How does a small helical protein hold on to a surface where exposed hydrophobic side chains lie among charged ones? It has to cover the greasy parts, offer partners to nearby backbone groups, and avoid stranding a charge away from water. The target here is bacteriohemerythrin from an uncultured Anaeromusa species, and the design is an 86-residue minibinder. All structures here are computed, and every effect on binding comes from a calculation rather than an experiment.

Target sequence: MMKMAFMEWCDKYMLGLKEVDEQHEQLFDIVNQLHQAVVEGADQSVVGAILDDLIDYTVDHFATEERLFLAQEYPQYEEHKKEHDLLTQQALEIQEKFRAKEITVTFELLDFLSDWLKNHTTDSDLKYAQFSAISKS

Starting binder: MSISERLKELVERVYEAYQKSGSEEYREEFLALYEQKQMAQEMFSESLEEGGEDQEEIEEIYEEAQQFMFSEFERLLERMEAALNQ

In the starting model, the binder's first two helices lie across the target's Val39 and Phe107, with salt bridges to the target's Asp111 and Lys12. Each round edits the parent sequence, meaning the best binder so far, and its edits are carried forward only if the variant outperforms that parent.

Round 1 combines Y18F, F30L and Y34E. On helix 1, Tyr18 hydrogen-bonds to the backbone of target Val39 and Gly41. On helix 2, Phe30 rests against target Phe107, while Tyr34 hydrogen-bonds to target His35 and touches His35, Val39 and Phe107. The result is a large predicted loss, with no reliable placement of the binder. Removing a hydroxyl and two rings while adding a charge could do harm in several ways, which this variant cannot separate.

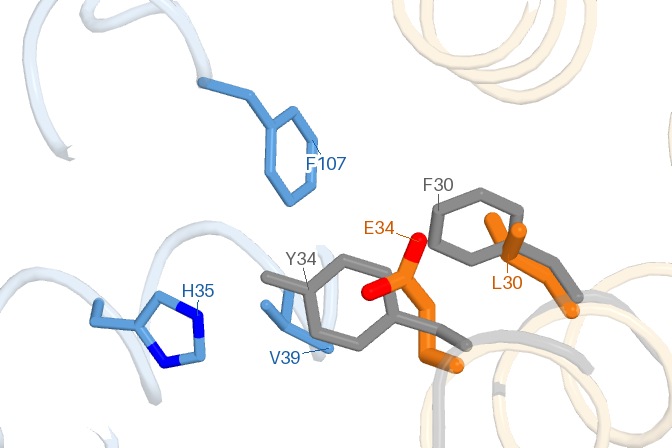
Y34E and F30L on the parent's pose near target His35, Val39 and Phe107, with old side chains gray, new ones orange and target residues blue. Here and below, any dashes link polar atoms that lie close in one sampled model; a bond that most other predictions lack is treated as absent in the text.

Round 2 tries F30L alone, replacing the ring that meets target Phe107. Predicted binding is sharply reduced, and the docking becomes uncertain. Leucine is still hydrophobic, so this position probably depends on the size or flat face of phenylalanine.

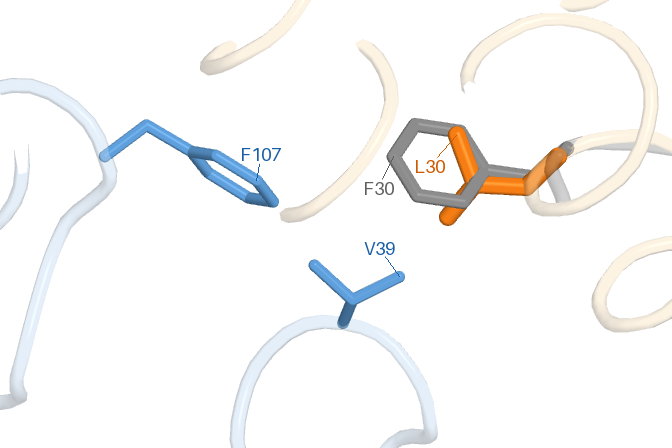
F30L on the parent's pose, beside target Val39 and Phe107.

Round 3 pairs F30Y with L31E. Phe30 contacts target Phe107, and its neighbor Leu31 covers target Val39. The variant underperforms badly in silico and has no well-defined bound arrangement. Both edits bring polar groups to a nonpolar contact, where shedding water is costly, and either could be responsible.

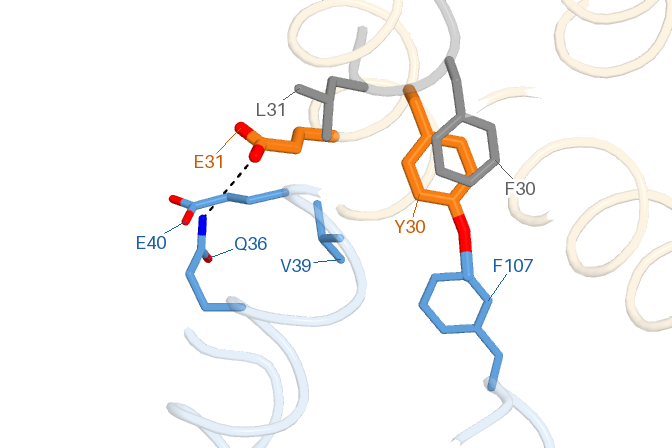
L31E and F30Y with target Gln36, Val39, Glu40 and Phe107.

Round 4 makes K8R and S45E. Lys8, on helix 1, forms a salt bridge with target Asp111, whereas Ser45, on helix 2, has no lasting partner. Predicted binding is improved, and both edits enter the parent sequence. Arg8 keeps the bridge and also lies against target Glu108, while Glu45 pairs with target Lys118. Elsewhere, binder Met39 and Glu49 gain packing against target Met4 and Lys12, respectively. Arginine's broader charged group or the added ion pair may account for the gain.

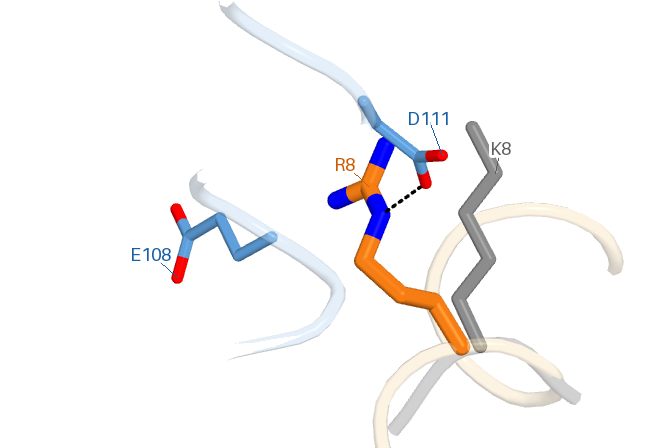
K8R with target Glu108 and Asp111.

Round 5 brings V11I, M39E and E46R. Val11, on helix 1, touches target Phe107; on helix 2, Met39 touches target Met4 and Glu46 makes no consistent contact. This is a predicted gain, and all three edits are kept. Ile11 and Glu39 retain the same partners, Arg46 finds none, and the bridge from binder Glu45 to target Lys118 disappears, suggesting that it is dispensable. Isoleucine's extra carbon may fill space beside the target's ring, but its effect is not isolated from the charge changes.

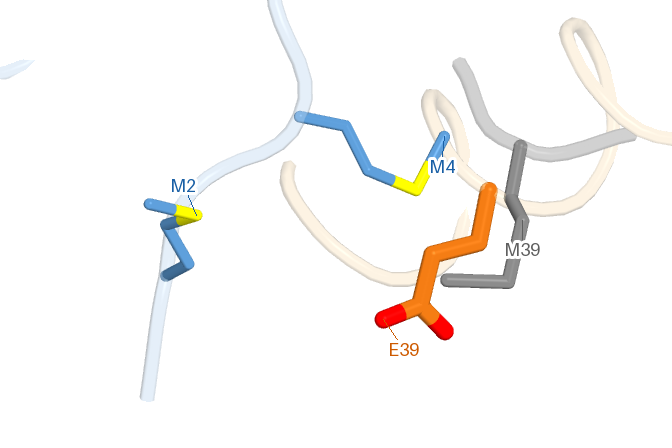
M39E with target Met2 and Met4.

Round 6 tests E12V on helix 1, where Glu12 lies against target Thr106 and hydrogen-bonds to the backbone of Phe107. A large predicted loss follows, and the model cannot place the binder with confidence. Valine's short, nonpolar side chain cannot accept a hydrogen bond, which likely leaves that backbone group unsatisfied.

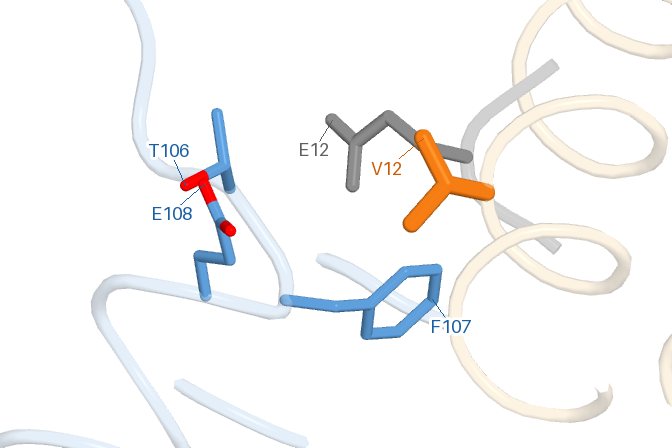
E12V with target Thr106, Phe107 and Glu108.

Round 7 reverses three charges on helix 2 with R27E, E42K and E49R. Arg27 hydrogen-bonds to the backbone of target Glu40, Glu42 touches target Met4 near the like-charged Glu8, and Glu49 pairs with target Lys12. In silico, the variant falls far below its parent, and no dependable complex emerges. Any relief of repulsion at position 42 may be outweighed by losing the donor at 27 or setting a positive charge opposite a lysine.

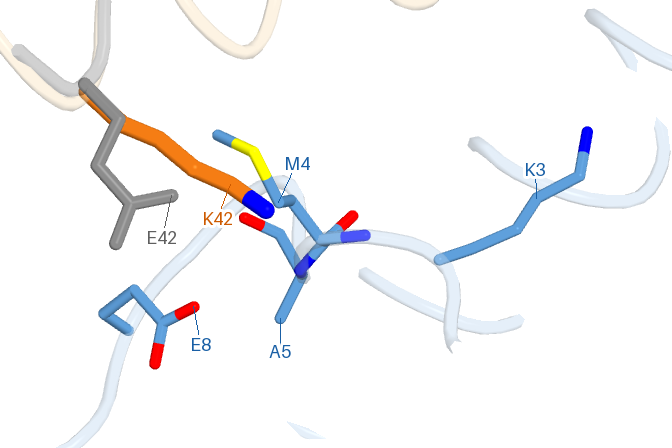
E42K on the parent's pose, near target Lys3, Met4, Ala5 and Glu8.

Round 8 introduces L31D at the leucine that now lies over target Val39 and Glu40. Predicted binding drops steeply, leaving the binding geometry unresolved. Aspartate probably covers the valine poorly while bringing negative charge close to the glutamate.

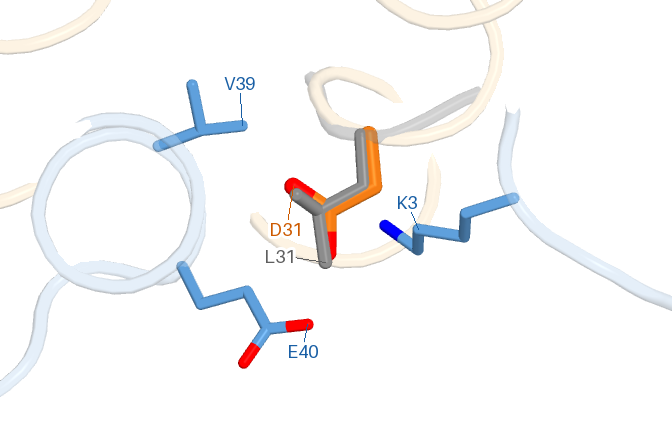
L31D on the parent's pose, near target Lys3, Val39 and Glu40.

Round 9 puts L31E at the same contact with target Val39 and Glu40. This too is a large predicted loss with no trustworthy pose. A longer acid does not help, which points to charge and lost hydrophobic surface as the trouble. This edit could have been enough to sink round 3, so the effect of F30Y remains unknown.

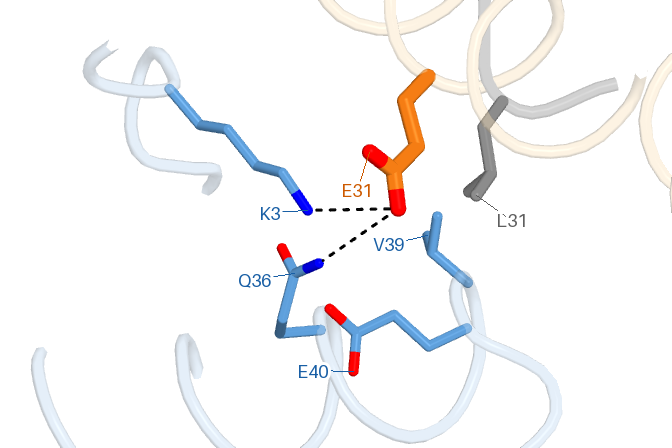
L31E with target Lys3, Gln36, Val39 and Glu40.

Round 10 makes Y15S on helix 1. Tyr15 hydrogen-bonds to the backbone of target Val38 and touches Val38, Val39 and Phe107. The variant outperforms the parent sequence in silico and replaces it. Ser15 retains only the contact with target Phe107, so the contacts do not explain the gain. One possibility is that the bulky ring keeps neighboring side chains from seating well.

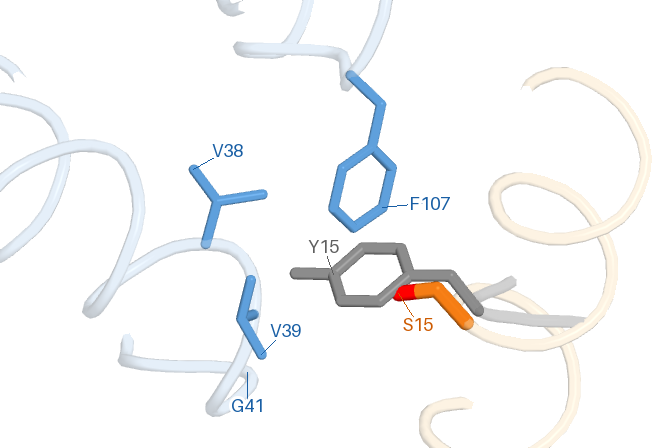
Y15S with target Val38, Val39, Gly41 and Phe107.

Round 11 tries E49L, replacing the glutamate that forms a salt bridge with target Lys12. Predicted binding is essentially unchanged, and the parent keeps Glu49. Leu49 only grazes the lysine, and binder Ser15 loses its contact with target Phe107. The bridge seems to contribute little, as is common for ion pairs exposed to water.

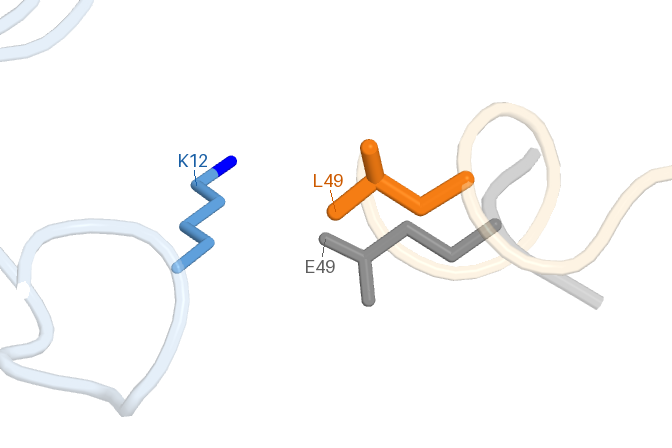
E49L with target Lys12.

Round 12 combines E12F and S15V. Glu12 touches target Thr106 and Phe107 and bonds to the latter's backbone, while Ser15 also meets Phe107. Predicted binding is greatly reduced, with no clear docking position. As in round 6, position 12 loses its hydrogen-bond acceptor, a plausible cause, although crowding by either new side chain could contribute.

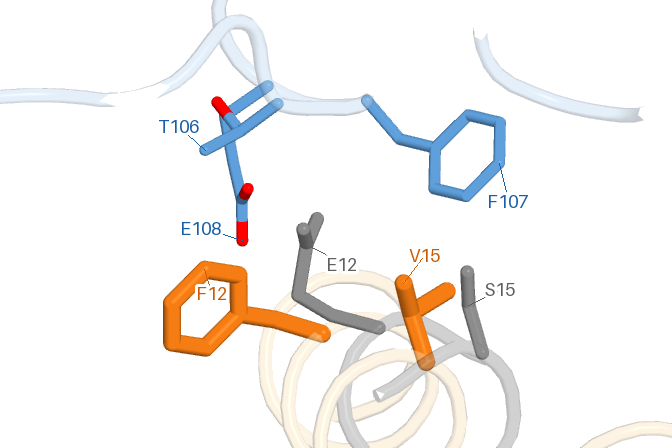
E12F and S15V with target Thr106, Phe107 and Glu108.

Round 13 changes two tyrosines through Y18Q and Y34H. Tyr18 bonds to the target backbone at Val39 and Gly41, and Tyr34 spans target His35, Val39 and Phe107. The pair gives a large predicted loss, and the modelled complex is too uncertain to read. Both replacements can form hydrogen bonds, but they may lack the reach and surface of tyrosine.

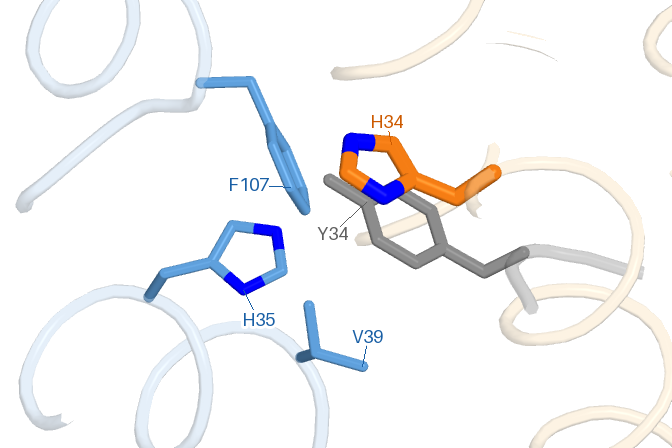
Y34H with target His35, Val39 and Phe107.

Round 14 tests E12Q at the glutamate that contacts target Thr106 and Phe107 and bonds to the Phe107 backbone. The outcome is a predicted gain, and Gln12 joins the parent sequence. It makes the same contacts, hydrogen bond included. An amide of nearly the same shape probably costs less to remove from water and avoids repulsion from nearby target Glu108. Together with the valine and phenylalanine variants, this suggests that the position needs an acceptor but no charge.

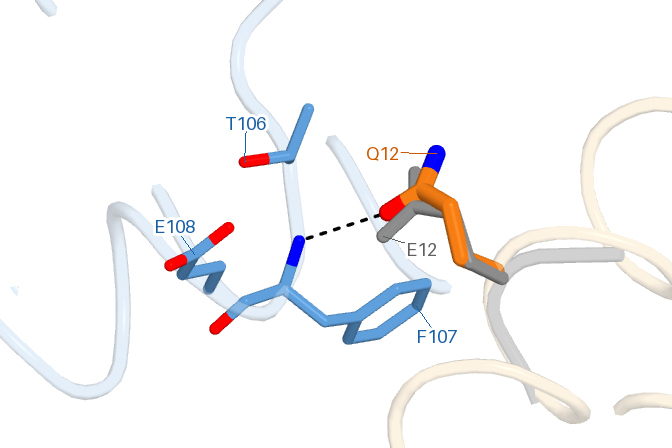
E12Q with target Thr106, Phe107 and Glu108.

Round 15 applies V14T, Y34I and E49D. Val14, on helix 1, has no regular target contact, Tyr34 meets target His35, Val39 and Phe107, and Glu49 pairs with target Lys12. The variant underperforms by a wide margin in silico, without a convincing bound pose. Since position 49 tolerates leucine, losing the tyrosine is the likelier cause, though these edits are not separated here.

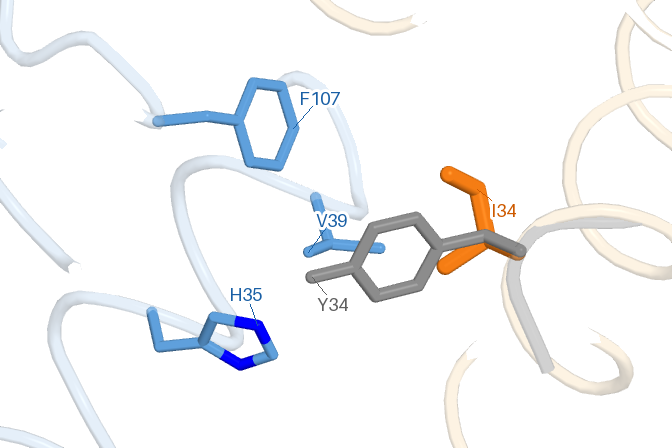
Y34I on the parent's pose, with target His35, Val39 and Phe107.

Round 16 makes Q41R at a helix 2 position with no persistent contact to the target. The predicted loss is large. Arg41 has no steady partner either, so the contacts offer no explanation. An indirect effect on the binder's charge or helix packing is possible.

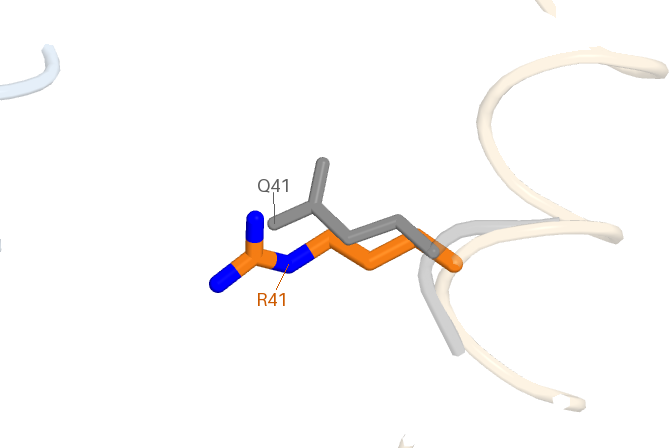
Q41R, with no target residue close enough to be drawn.

Round 17 groups Q19E, E39R and E49Q. Gln19, on helix 1, rests on target Gly41, Glu39 brushes target Met1, and Glu49 bridges to target Lys12. Predicted binding is much reduced, and the binder's placement is in doubt. A new acid close to target Glu40 might be unfavorable, as might the charge reversal at position 39, but neither is tested alone.

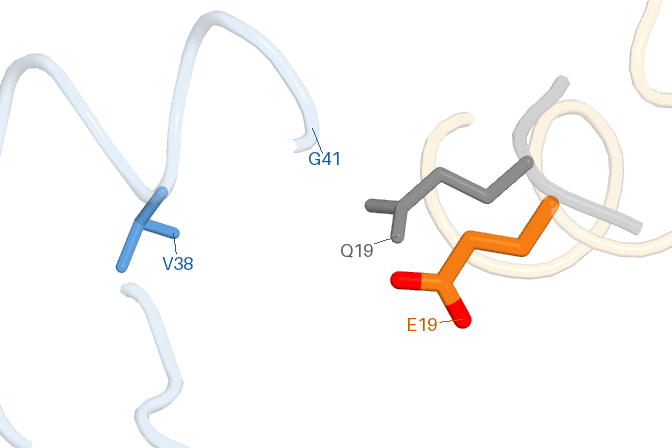
Q19E on the parent's pose, near target Val38 and Gly41.

Round 18 joins Y18R to Y34I. Tyr18 reaches the backbone of target Val39 and Gly41, while Tyr34 bonds to target His35 and covers Val39 and Phe107. The calculation returns a large predicted loss and no settled pose. Flexible arginine may be a poor substitute for a hydroxyl held on a rigid ring, but the second edit obscures its effect.

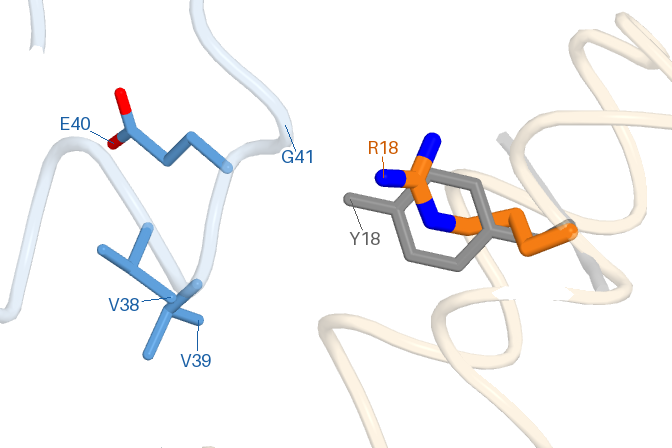
Y18R on the parent's pose, near target Val38, Val39, Glu40 and Gly41.

Round 19 isolates Y34I at the contact with target His35, Val39 and Phe107. On its own, the edit severely reduces predicted binding and leaves the docking uncertain. Isoleucine is hydrophobic but has neither ring nor hydroxyl, so it probably cannot serve the histidine and the nonpolar patch together. This edit could account for rounds 15 and 18, leaving its companions there unjudged.

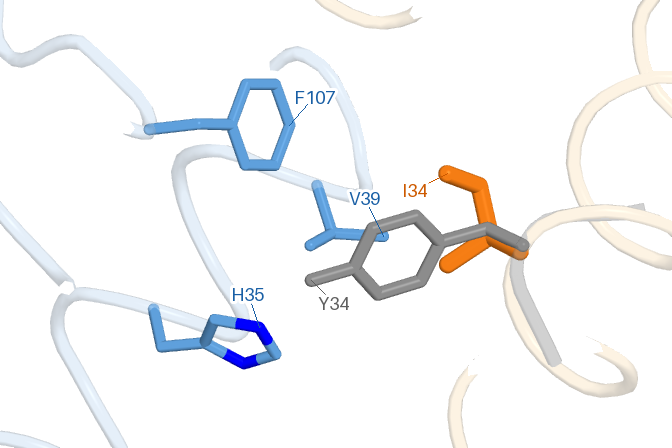
Y34I on the parent's pose, beside target His35, Val39 and Phe107.

The best design is the parent sequence established in round 14. It carries K8R, V11I, E12Q, Y15S, M39E, S45E and E46R, far outperforms the starting binder in silico, and has a confidently predicted interface.

Final binder: MSISERLRELIQRVSEAYQKSGSEEYREEFLALYEQKQEAQEMFERSLEEGGEDQEEIEEIYEEAQQFMFSEFERLLERMEAALNQ

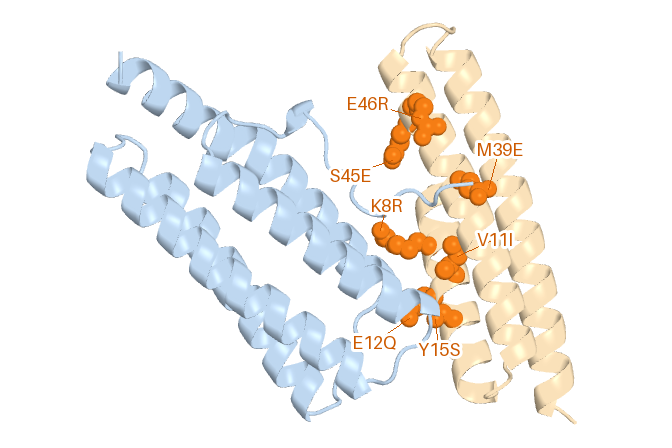
The whole final complex, with the target pale blue, the binder pale orange and side chains that differ from the start as orange spheres.

The predictions favor a binder that covers target Val39 and Phe107 with well-fitted hydrophobic side chains. Single edits support tyrosine at binder position 34, which also bonds to target His35, and leucine at 31. They support phenylalanine at 30 as well, although it is not among the final model's steady contacts. Binder Ile11 adds to the cover, while at position 15 a small serine is preferred to tyrosine.

Around that patch, the models favor hydrogen bonds to the target's backbone. The clearest case is a neutral acceptor, glutamine, at binder position 12. Binder Tyr18 and Arg27 bond to the stretch from target Val39 to Gly41, and binder Arg8 pairs with target Asp111, though none of these three is tested alone. The salt bridge from binder position 49 appears optional.

The predictions argue against acids at binder position 31, aliphatic replacements for the rings at 30 and 34, and a side chain at 12 that cannot hydrogen-bond. They also disfavor arginine at 41, a reminder that a position without a steady target contact is not necessarily free to change.